Editing an antibody Fv against a bacterial Cupin 2 protein

Target, Cupin 2 protein (its residues carry no prefix): MSAINLAQKLAQFSDHWSPKVVGGFNGHDLMVVKVEGEFVWHSHPNTDDFFMVLKGEIDIEMRDRTVTLREGEVFVVPAGVEHRPVARAEAHMLLIEPAGTPNTGDPATAAAKVAL

Starting Fv (heavy chain H:, light chain L:, each numbered sequentially): VH: EVQLVESGGGLVQPGGSLRLSCAASGFTFSDYYMNWVRQAPGKGLEWVGEIMSKASGSTTHYAESVKGRFTISRDDSKNSLYLQMNSLKTEDTAVYYCAREVILIPGGKHPVAVFDPWGQGTTVTVSS VL: DIVMTQTPLSLSVTPGQPASISCKSSQSFSPGRGLGFLNWVLQKPGQSPQRLIYEASNRASGVPDRFSGSGSGTDFTLKISRVEAEDVGVYYCMQMRDFPTFGQGTKLEIK

The two are predicted to dock like this:
């Protein structure tokens, strides 16, 4: 087994809003993602939502406040709190979530067959 | 075929209550955010509120004009969306539509959303 | 709230002639910044609303190619290259980036 280099993993893709699994621990997936623009409003009623910025800057918008994360910073959105990530320019994040979770964690925000 | 059918409209006096239903078919209802939109006679479309998917905790949001008087709920086992309207006012007179919110997050692209489909509507008249 | 303002509120068009409807938003929409939540909806007489244009410029399934949408930032346009009798109705721009809001509607009539 060898160390996982997150920057090298991030260099392998260019698509946005598509987390890539790079490892696992304790039944959780370790994922990296590139993002730019605005996500959809959502919440997780039973789980916290973990964000760590690897490059760039992310605003985590909530209905009553916004938290800005820069490189090396971590923020945890508590269960039940509505939020959306916003990136003014391309940013890179590390995500951690239980293995087997759908790409977005909510089928309503996953890919669907709509006229695209 | 994806379908939404509203029912429960009628005539009600100011201060009264009415419960609207929207029956969904042809899709996995619990996976989608659902919305109510209304249209007063001779007027434009006005959003009333939403209820998020089961996975998002079925969280609700309301237009300021109806907050505290209207309640949106869903019964995912019956593929049904509801709008409970209390303390009705004459300005609540409208055709009420339910609409399915469809969100796509394609890899390499930004999120896209539409209302698709809309129901046929049910008419609520609030009059003395 | 994001305010959507349509002009004109009414159009009377000779069949076969073009039509253009403007929509201005109080906030900017661009690729990656909410443009995917910018839609045009058509309500034909006696019918429920139906989707027409999504992501500002993409036609929904079954929409004739004489309809086109354009715009970015705060200014959006719906064009009909050659108006037909079946195009009569009220056209709404709308956004779904935050709580949904609609323009006032533009009523298209045949003269």
């Amino acid at each position: 087994m060898s160390a996982i280099n997150l920057a090298q993993k991030l260099a392998q893709f260019s698509d946005h809003w598509s987390p890539k699994v790079v490892g696992g621990f304790n039944g959780h997936d370790l994922m990296v993602v590139k993002v730019e623009g605005e996500f959809v409003w959502h919440s997780h009623p039973n789980t916290d939502d973990f964000f760590m910025v690897l490059k760039g800057e992310i605003d985590i918008e909530m209905r009553d406040r916004t938290v800005t994360l820069r490189e090396g910073e971590v923020f945890v959105v508590p269960a039940g709190v509505e939020h959306r990530p916003v990136a003014r320019a391309e940013a890179h994040m590390l995500l951690i979530e239980p293995a087997g979770t759908p790409n977005t964690g909510d089928p309503a925000t996953a890919a669907a067959k709509v006229a695209l | 075929e994806v379908q939404l059918v509203e029912s429960g409209g009628g005539l009600v006096q100011p201060g009264g209550s009415l419960r609207l239903s929207c029956a969904a078919s042809g899709f996995t209802f619990s996976d989608y955010y659902m919305n109510w939109v209304r249209q007063a006679p001779g007027k434009g479309l006005e959003w009333v509120g939403e209820i998020m998917s089961k996975a998002s905790g079925s969280t609700t949001h309301y237009a300021e004009s109806v907050k505290g008087r209207f309640t949106i709920s869903r019964d995912d086992s019956k593929n049904s969306l509801y709008l409970q309207m209390n303390s009705l006012k004459t300005e609540d007179t409208a055709v009420y539509y339910c609409a399915r919110e469809v969100i796509l997050i394609p890899g390499g692209k930004h999120p896209v959303a539409v209302f698709d489909p809309w129901g046929q509507g049910t008419t609520v008249t609030v009059s003395s | 709230d994001i305010v959507m303002t349509q002009t004109p509120l009414s159009l009377s068009v000779t069949p076969g002639q073009p039509a253009s409807i403007s929509c201005k938003s109080s906030q900017s929409f661009s690729p990656g910044r909410g443009l995917g939540f910018l839609n045009w909806v058509l309500q034909k007489p006696g019918q429920s609303p139906q989707r027409l244009i999504y992501e500002a410029s993409n036609r929904a399934s079954g929409v004739p190619d004489r309809f086109s949408g354009s715009g970015s930032g705060t200014d959006f346009t719906l064009k009909i290259s050659r108006v037909e009798a079946e195009d009569v109705g009220v056209y709404y721009c709308m956004q779904m980036r935050d709580f949904p809001t609609f323009g006032q509607g533009t009523k298209l009539e045949i003269k």

All structures and binding effects described here are computed predictions, not measurements.

1. H:I105D puts an aspartate in CDR-H3, where the isoleucine lies against the target's W17 and F39. Once this edit is made, the binder is predicted to grip the target far more loosely than the starting design, which serves as the template. The mutant cannot be placed reliably on the target. The likely problem is that a charged group loses its water beside these aromatic rings without replacing the hydrophobic contact.

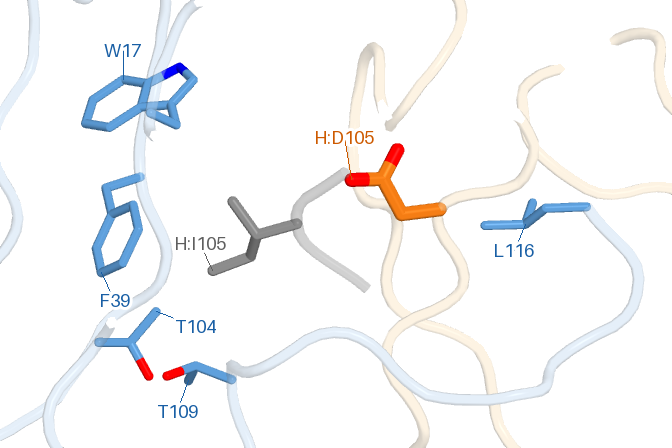
H:I105D laid onto the template's pose near W17 and F39, with the old side chain gray, the new one orange and target residues blue. Here and below, any dashes link polar atoms that lie close in one sampled model; a bond that most other predictions lack is treated as absent in the text.

2. This mutant combines H:S56Y, H:I105G and H:G107K. The backbone of H:S56 hydrogen-bonds to S43, H:I105 covers W17 and F39, and H:G107 grazes D15, H16 and S18. When it comes to this trio, predicted binding gets much worse. No dependable complex emerges. Stripping the side chain from H:I105 plausibly contributes, given the aspartate result, but the three effects cannot be separated.

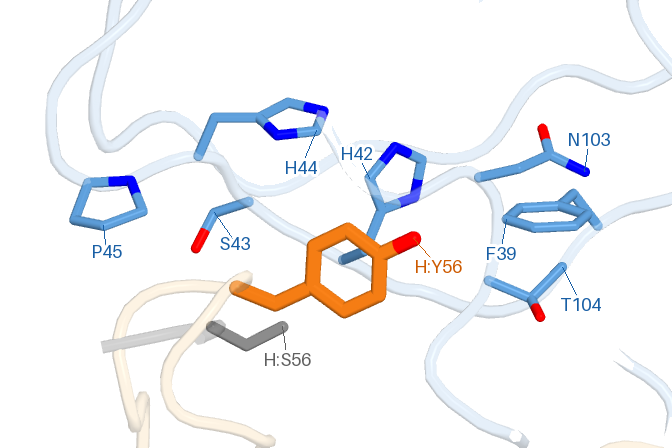
H:S56Y, with target residues including H42, S43, H44 and P45.

3. H:M52T, H:G107D and L:Y54N come together. H:M52 in CDR-H2 rests on W41 and E82, H:G107 skims the region around H16, and the framework residue L:Y54 has no lasting target contact. Scoring the set suggests far poorer predicted binding. The binding geometry is uncertain. Threonine may be too short to cover W41, although either accompanying edit could be responsible.

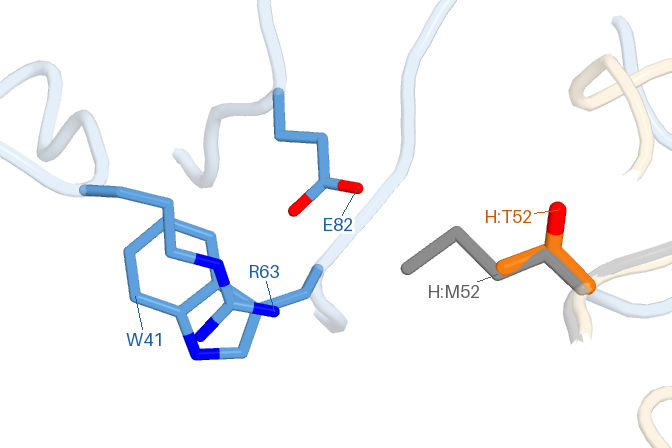
H:M52T laid onto the template's pose beside W41, R63 and E82.

4. H:M52F alone replaces the methionine against W41 and E82 with an aromatic ring. The edit seems to enhance predicted affinity, and this mutant becomes the template. Phenylalanine keeps those neighbors and adds H42, probably because a flat, rigid side chain fits this partly aromatic surface well. Elsewhere, L:R33 gains a salt bridge to E61 and L:G34 replaces L:G32 as a hydrogen-bond partner of E38, while H:I105 loses F39 and L:R97 loses its salt bridge to E38.

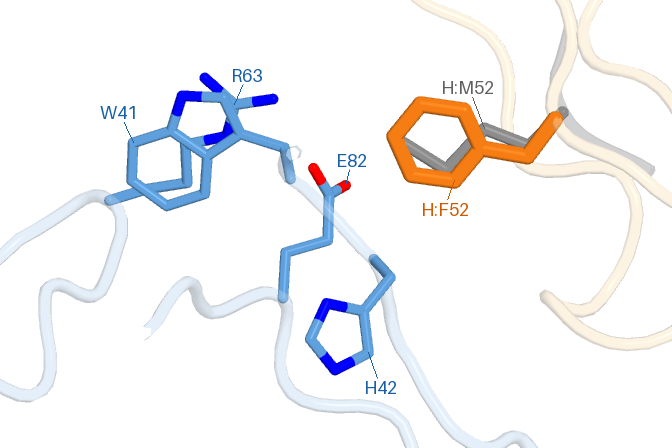
H:M52F with W41, H42, R63 and E82.

5. Next come H:Y32K, H:S53D and H:S56A. H:Y32 makes no consistent contact, H:S53 brushes D106 and P107, and H:S56 hydrogen-bonds to S43 through both backbone and hydroxyl. Put simply, these edits make the modelled binder stick much less tightly. The lysine finds no partner, the aspartate sits near D106, and the alanine keeps only the backbone bond. Repulsion from D106 and the missing hydroxyl are both plausible costs, though neither is tested alone.

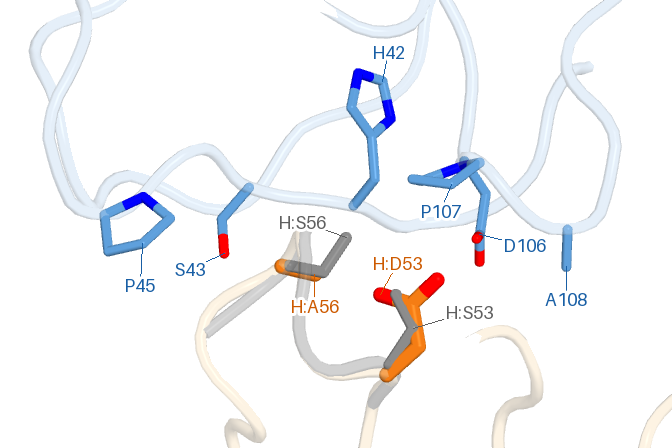
H:S56A and H:S53D, with target residues including S43, D106 and P107.

6. H:F52L is combined with L:G34S and L:F37S in CDR-L1. In the template, H:F52 meets W41, H42 and E82, the L:G34 backbone bonds to E38, and L:F37 lies across E38, F39 and V40. With these edits made, the binder is expected to hold on far more loosely than the template. No trustworthy arrangement is found. Removing aromatic rings from separate parts of the interface may cost too much packing, and replacing glycine could also strain the loop.

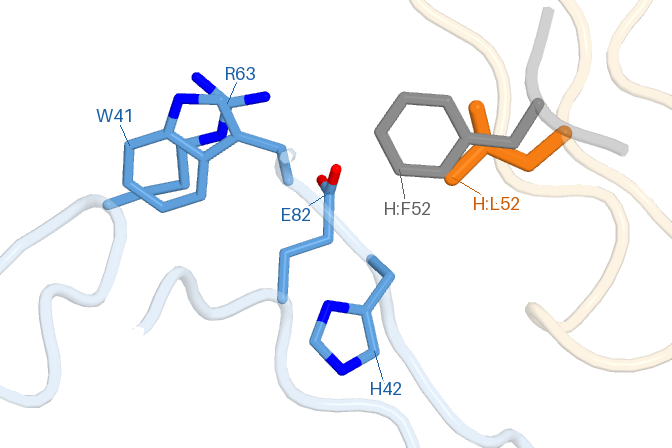
H:F52L beside W41, H42, R63 and E82.

7. This mutant carries H:E50Y, H:I103W and L:D98M. H:E50 only just reaches R63, H:I103 sits on V40, and L:D98 forms a salt bridge with R84. For this combination, computed binding gets worse. The tyrosine hydrogen-bonds to R63, the tryptophan covers V40 and T109, and the methionine meets W41, but the R84 salt bridge is gone, as is the one from L:R33 to E61. The added bulk may not repay the lost charge pairing.

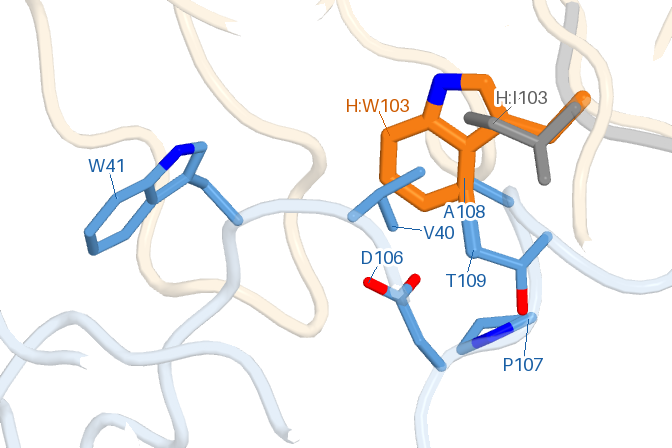
H:I103W, with target residues including V40, W41 and T109.

8. H:Y33I removes a CDR-H1 tyrosine whose hydroxyl bonds to the backbone of W41. Scoring the edit suggests poorer binding in the model. Isoleucine makes only glancing contact with D106, while H:F52 slips off E82 and H:I105 trades W17 for F39. The simplest reading is that this position needs tyrosine's reach and polar tip, which hydrophobicity alone cannot replace.

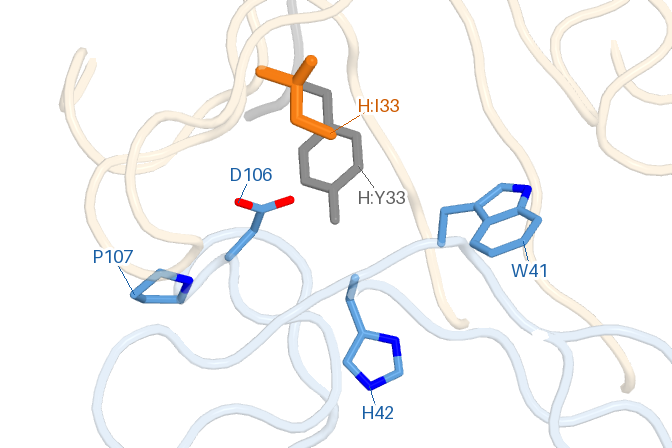
H:Y33I with W41, H42, D106 and P107.

9. H:V102I adds a carbon to a CDR-H3 residue that has no regular contact with the target. The edit seems to diminish predicted affinity. Isoleucine does not engage the target either, and contacts elsewhere shift both ways: H:S53 gains a bond to G105, for example, while H:H110 leaves E36. These changes do not clearly explain the result.

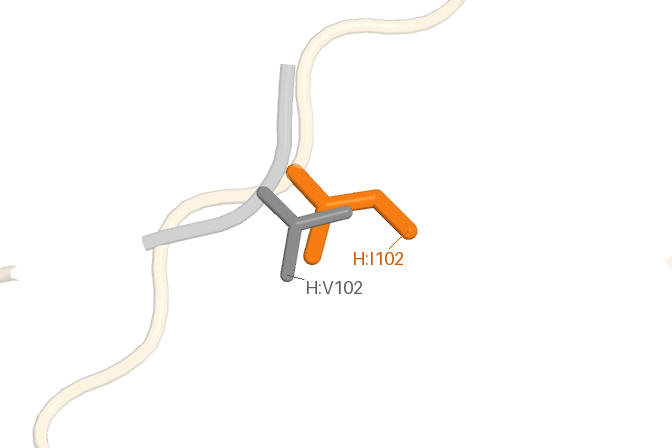
H:V102I, with no target residue close enough to be drawn.

10. L:F99P changes the CDR-L3 phenylalanine that leans on R63. In short, the binder is predicted to stick less tightly. Proline has no steady hold on the target, and a new bond from H:T59 to E82 is among the shifts that fail to compensate. An aromatic face is a good partner for arginine, so losing it probably matters, though proline may also reshape the loop.

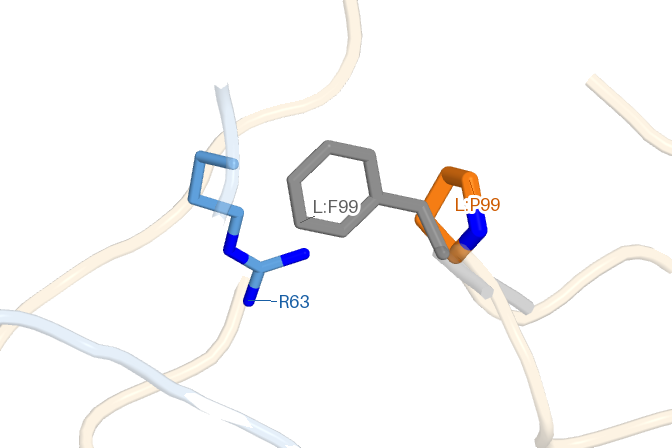
L:F99P beside R63.

11. H:Y33V again replaces the tyrosine bonded to the W41 backbone. Once valine is in place, the binder is expected to grip far more loosely than the template. Like isoleucine, it merely brushes D106, and L:F37 also loses contact with E38. Both branched aliphatic residues lack the length and hydroxyl for the W41 bond, which supports the inference that this bond, or the ring presenting it, is important.

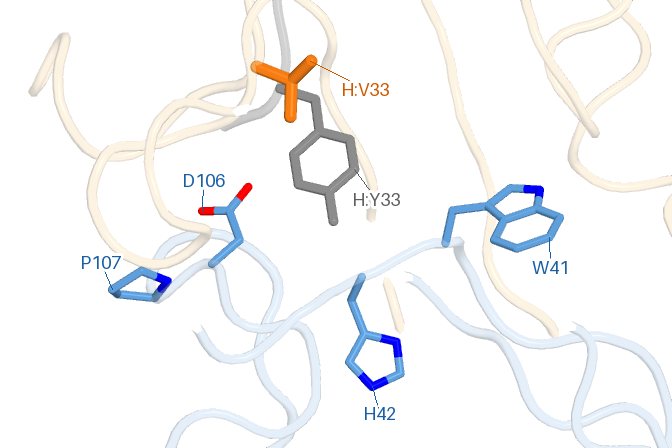
H:Y33V with W41, H42, D106 and P107.

12. L:R33Q neutralizes a CDR-L1 arginine that forms salt bridges with E38 and E61 but also lies near R84 and against R88. When it comes to this edit, predicted binding stays about where it was, and the template keeps its arginine. Glutamine lightly touches G37, E38, A87 and R88, while L:R97 regains its E38 salt bridge. Lost attraction and relieved repulsion may roughly cancel on this patch of mixed charge.

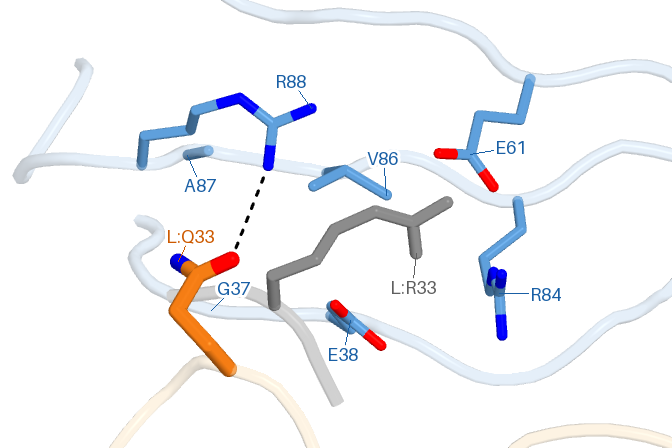
L:R33Q, with target residues including E38, E61, R84 and R88.

13. H:K109W replaces a CDR-H3 lysine that has only faint contact with H16, W17 and E36. Scoring this mutant points to poorer predicted binding. Tryptophan settles against H16 and no other contacts change, so the interface offers no clear explanation. Possibly a flexible, charged residue suits this loop position better than a large ring.

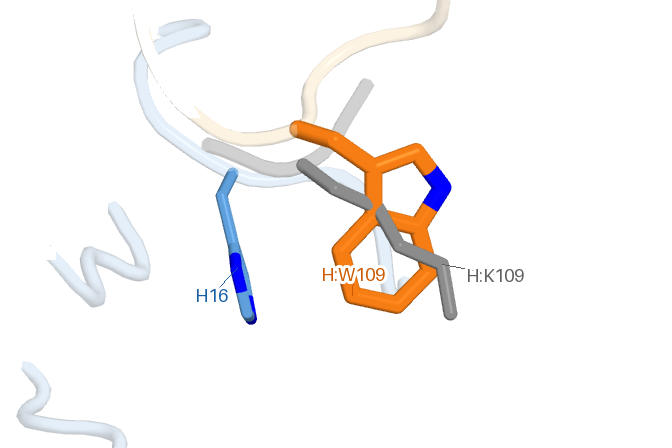
H:K109W beside H16.

14. H:P111V changes the CDR-H3 proline nestled against W17, E38 and F39. The edit appears to enhance computed affinity, so it joins H:M52F in the template. Valine retains W17 and F39. Meanwhile H:S53 bonds to the G105 backbone and L:R97 pairs with E38, although L:R33 loses E61 and H:H110 loses its packing against E36. Releasing proline's backbone constraint may let the loop settle while keeping a hydrophobic group on the aromatic patch.

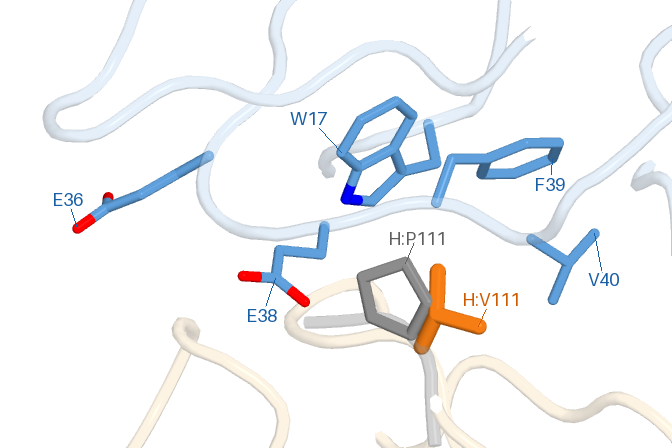
H:P111V, with target residues including W17, E38 and F39.

15. H:S53N, H:E101M and H:H110Y are made together. H:S53 bonds to the G105 backbone, H:E101 has no stable target contact, and H:H110 just grazes E36. Put simply, the set is predicted to make the binder stick more tightly, and all three edits enter the template. Methionine lies against V40, and tyrosine hydrogen-bonds to E36 while covering E36 and G37. Asparagine gives up the serine's bond and only skims T104 and G105. The new CDR-H3 contacts could explain the gain, but no edit is isolated.

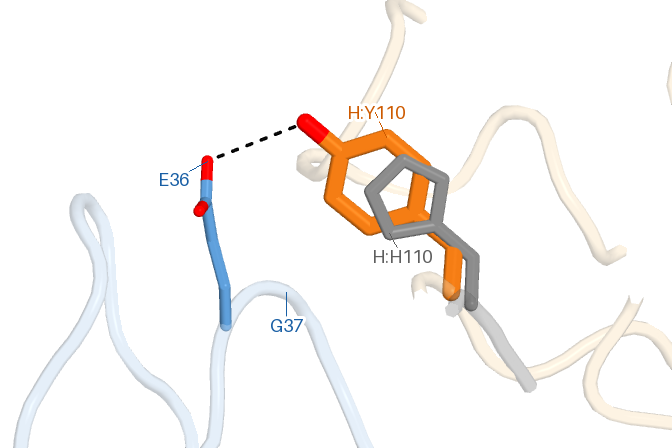
H:H110Y with E36 and G37.

16. This mutant combines H:Y32F, H:F52W and L:R97G. H:Y32 now rests on P107 and H:F52 on W41 and E82, while L:R97 has a salt bridge to E38 and a backbone bond to R84. Once these edits are made, the predicted grip is far looser than the template's. The binder adopts a different pose, with H:F32 against R65, H:W52 scarcely reaching W41 and H:G97 disengaged. An oversized ring and a lost salt bridge are reasonable suspects, though the rearrangement obscures individual effects.

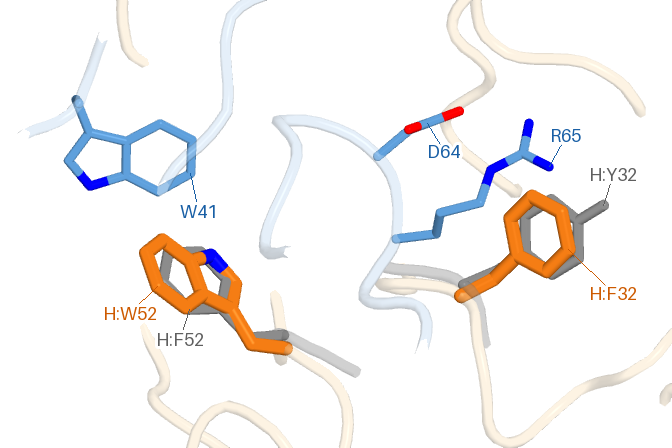
H:F52W and H:Y32F near W41, D64 and R65, with the old binder laid onto the new pose.

17. H:F52R puts a positive charge in place of the ring that contacts W41 and E82. With this edit, modelled binding gets worse. Arginine forms a salt bridge with E82 but sits near the like-charged R63 and no longer covers W41. The bonds from H:Y33 to W41 and H:S56 to S43 also disappear. The new charge pair apparently cannot offset the repulsion and the disturbance to its neighbors.

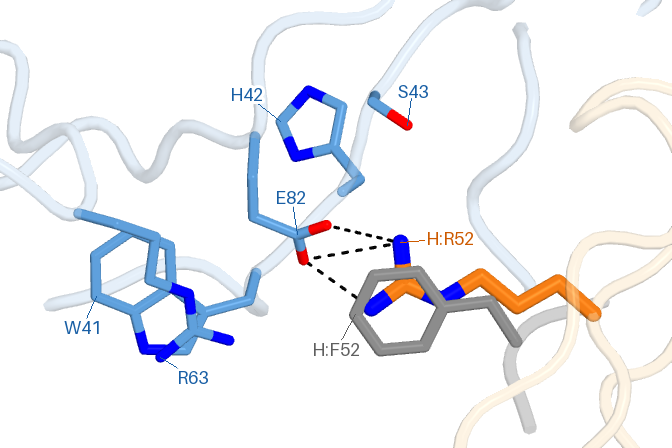
H:F52R, with target residues including W41, S43, R63 and E82.

The best design is mutant 15, which carries H:M52F, H:S53N, H:E101M, H:H110Y and H:P111V with an unchanged light chain. It is predicted to bind far better than the starting Fv, and its interface is modelled with confidence.

Final sequence: VH: EVQLVESGGGLVQPGGSLRLSCAASGFTFSDYYMNWVRQAPGKGLEWVGEIFNKASGSTTHYAESVKGRFTISRDDSKNSLYLQMNSLKTEDTAVYYCARMVILIPGGKYVVAVFDPWGQGTTVTVSS VL: DIVMTQTPLSLSVTPGQPASISCKSSQSFSPGRGLGFLNWVLQKPGQSPQRLIYEASNRASGVPDRFSGSGSGTDFTLKISRVEAEDVGVYYCMQMRDFPTFGQGTKLEIK

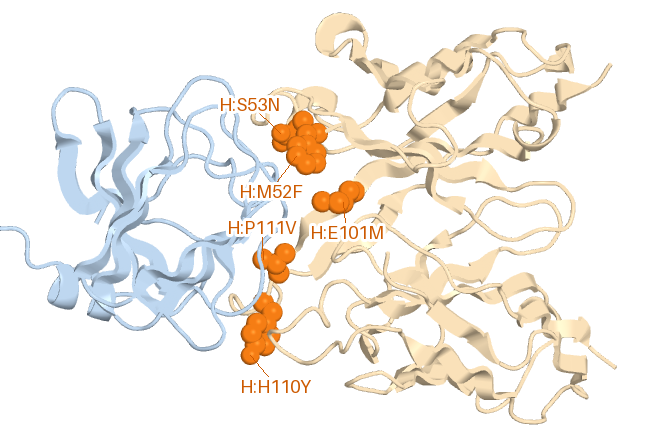
The final complex, with the target pale blue, the binder pale orange and side chains that differ from the start as orange spheres.

The predictions favor hydrophobic cover over the target's W17, F39, V40 and W41. H:I105 and H:V111 supply aliphatic side chains for the W17 and F39 patch, while H:M101, H:I103 and L:F37 gather around V40. Against W41, phenylalanine at H:52 does better than methionine or arginine. Threonine, leucine and tryptophan there appear only in poorly performing combinations, so the case against them is less direct.

Around that core, the favored design has tyrosine at H:33 bonding to the W41 backbone, serine at H:56 bonding to S43, arginine at L:97 pairing with E38, and phenylalanine at L:99 against R63. Tyrosine at H:110 reaches E36, though its support comes only together with H:M101 and H:N53. L:33, which faces mixed charges, accepts either arginine or glutamine.

The predictions argue against an acid at H:105, branched aliphatic residues at H:33, proline at L:99 and extra bulk at H:102 or H:109. They also suggest caution with new charges beside like-charged target residues such as R63 and D106, and with any added contact that comes at the expense of established packing and hydrogen bonds.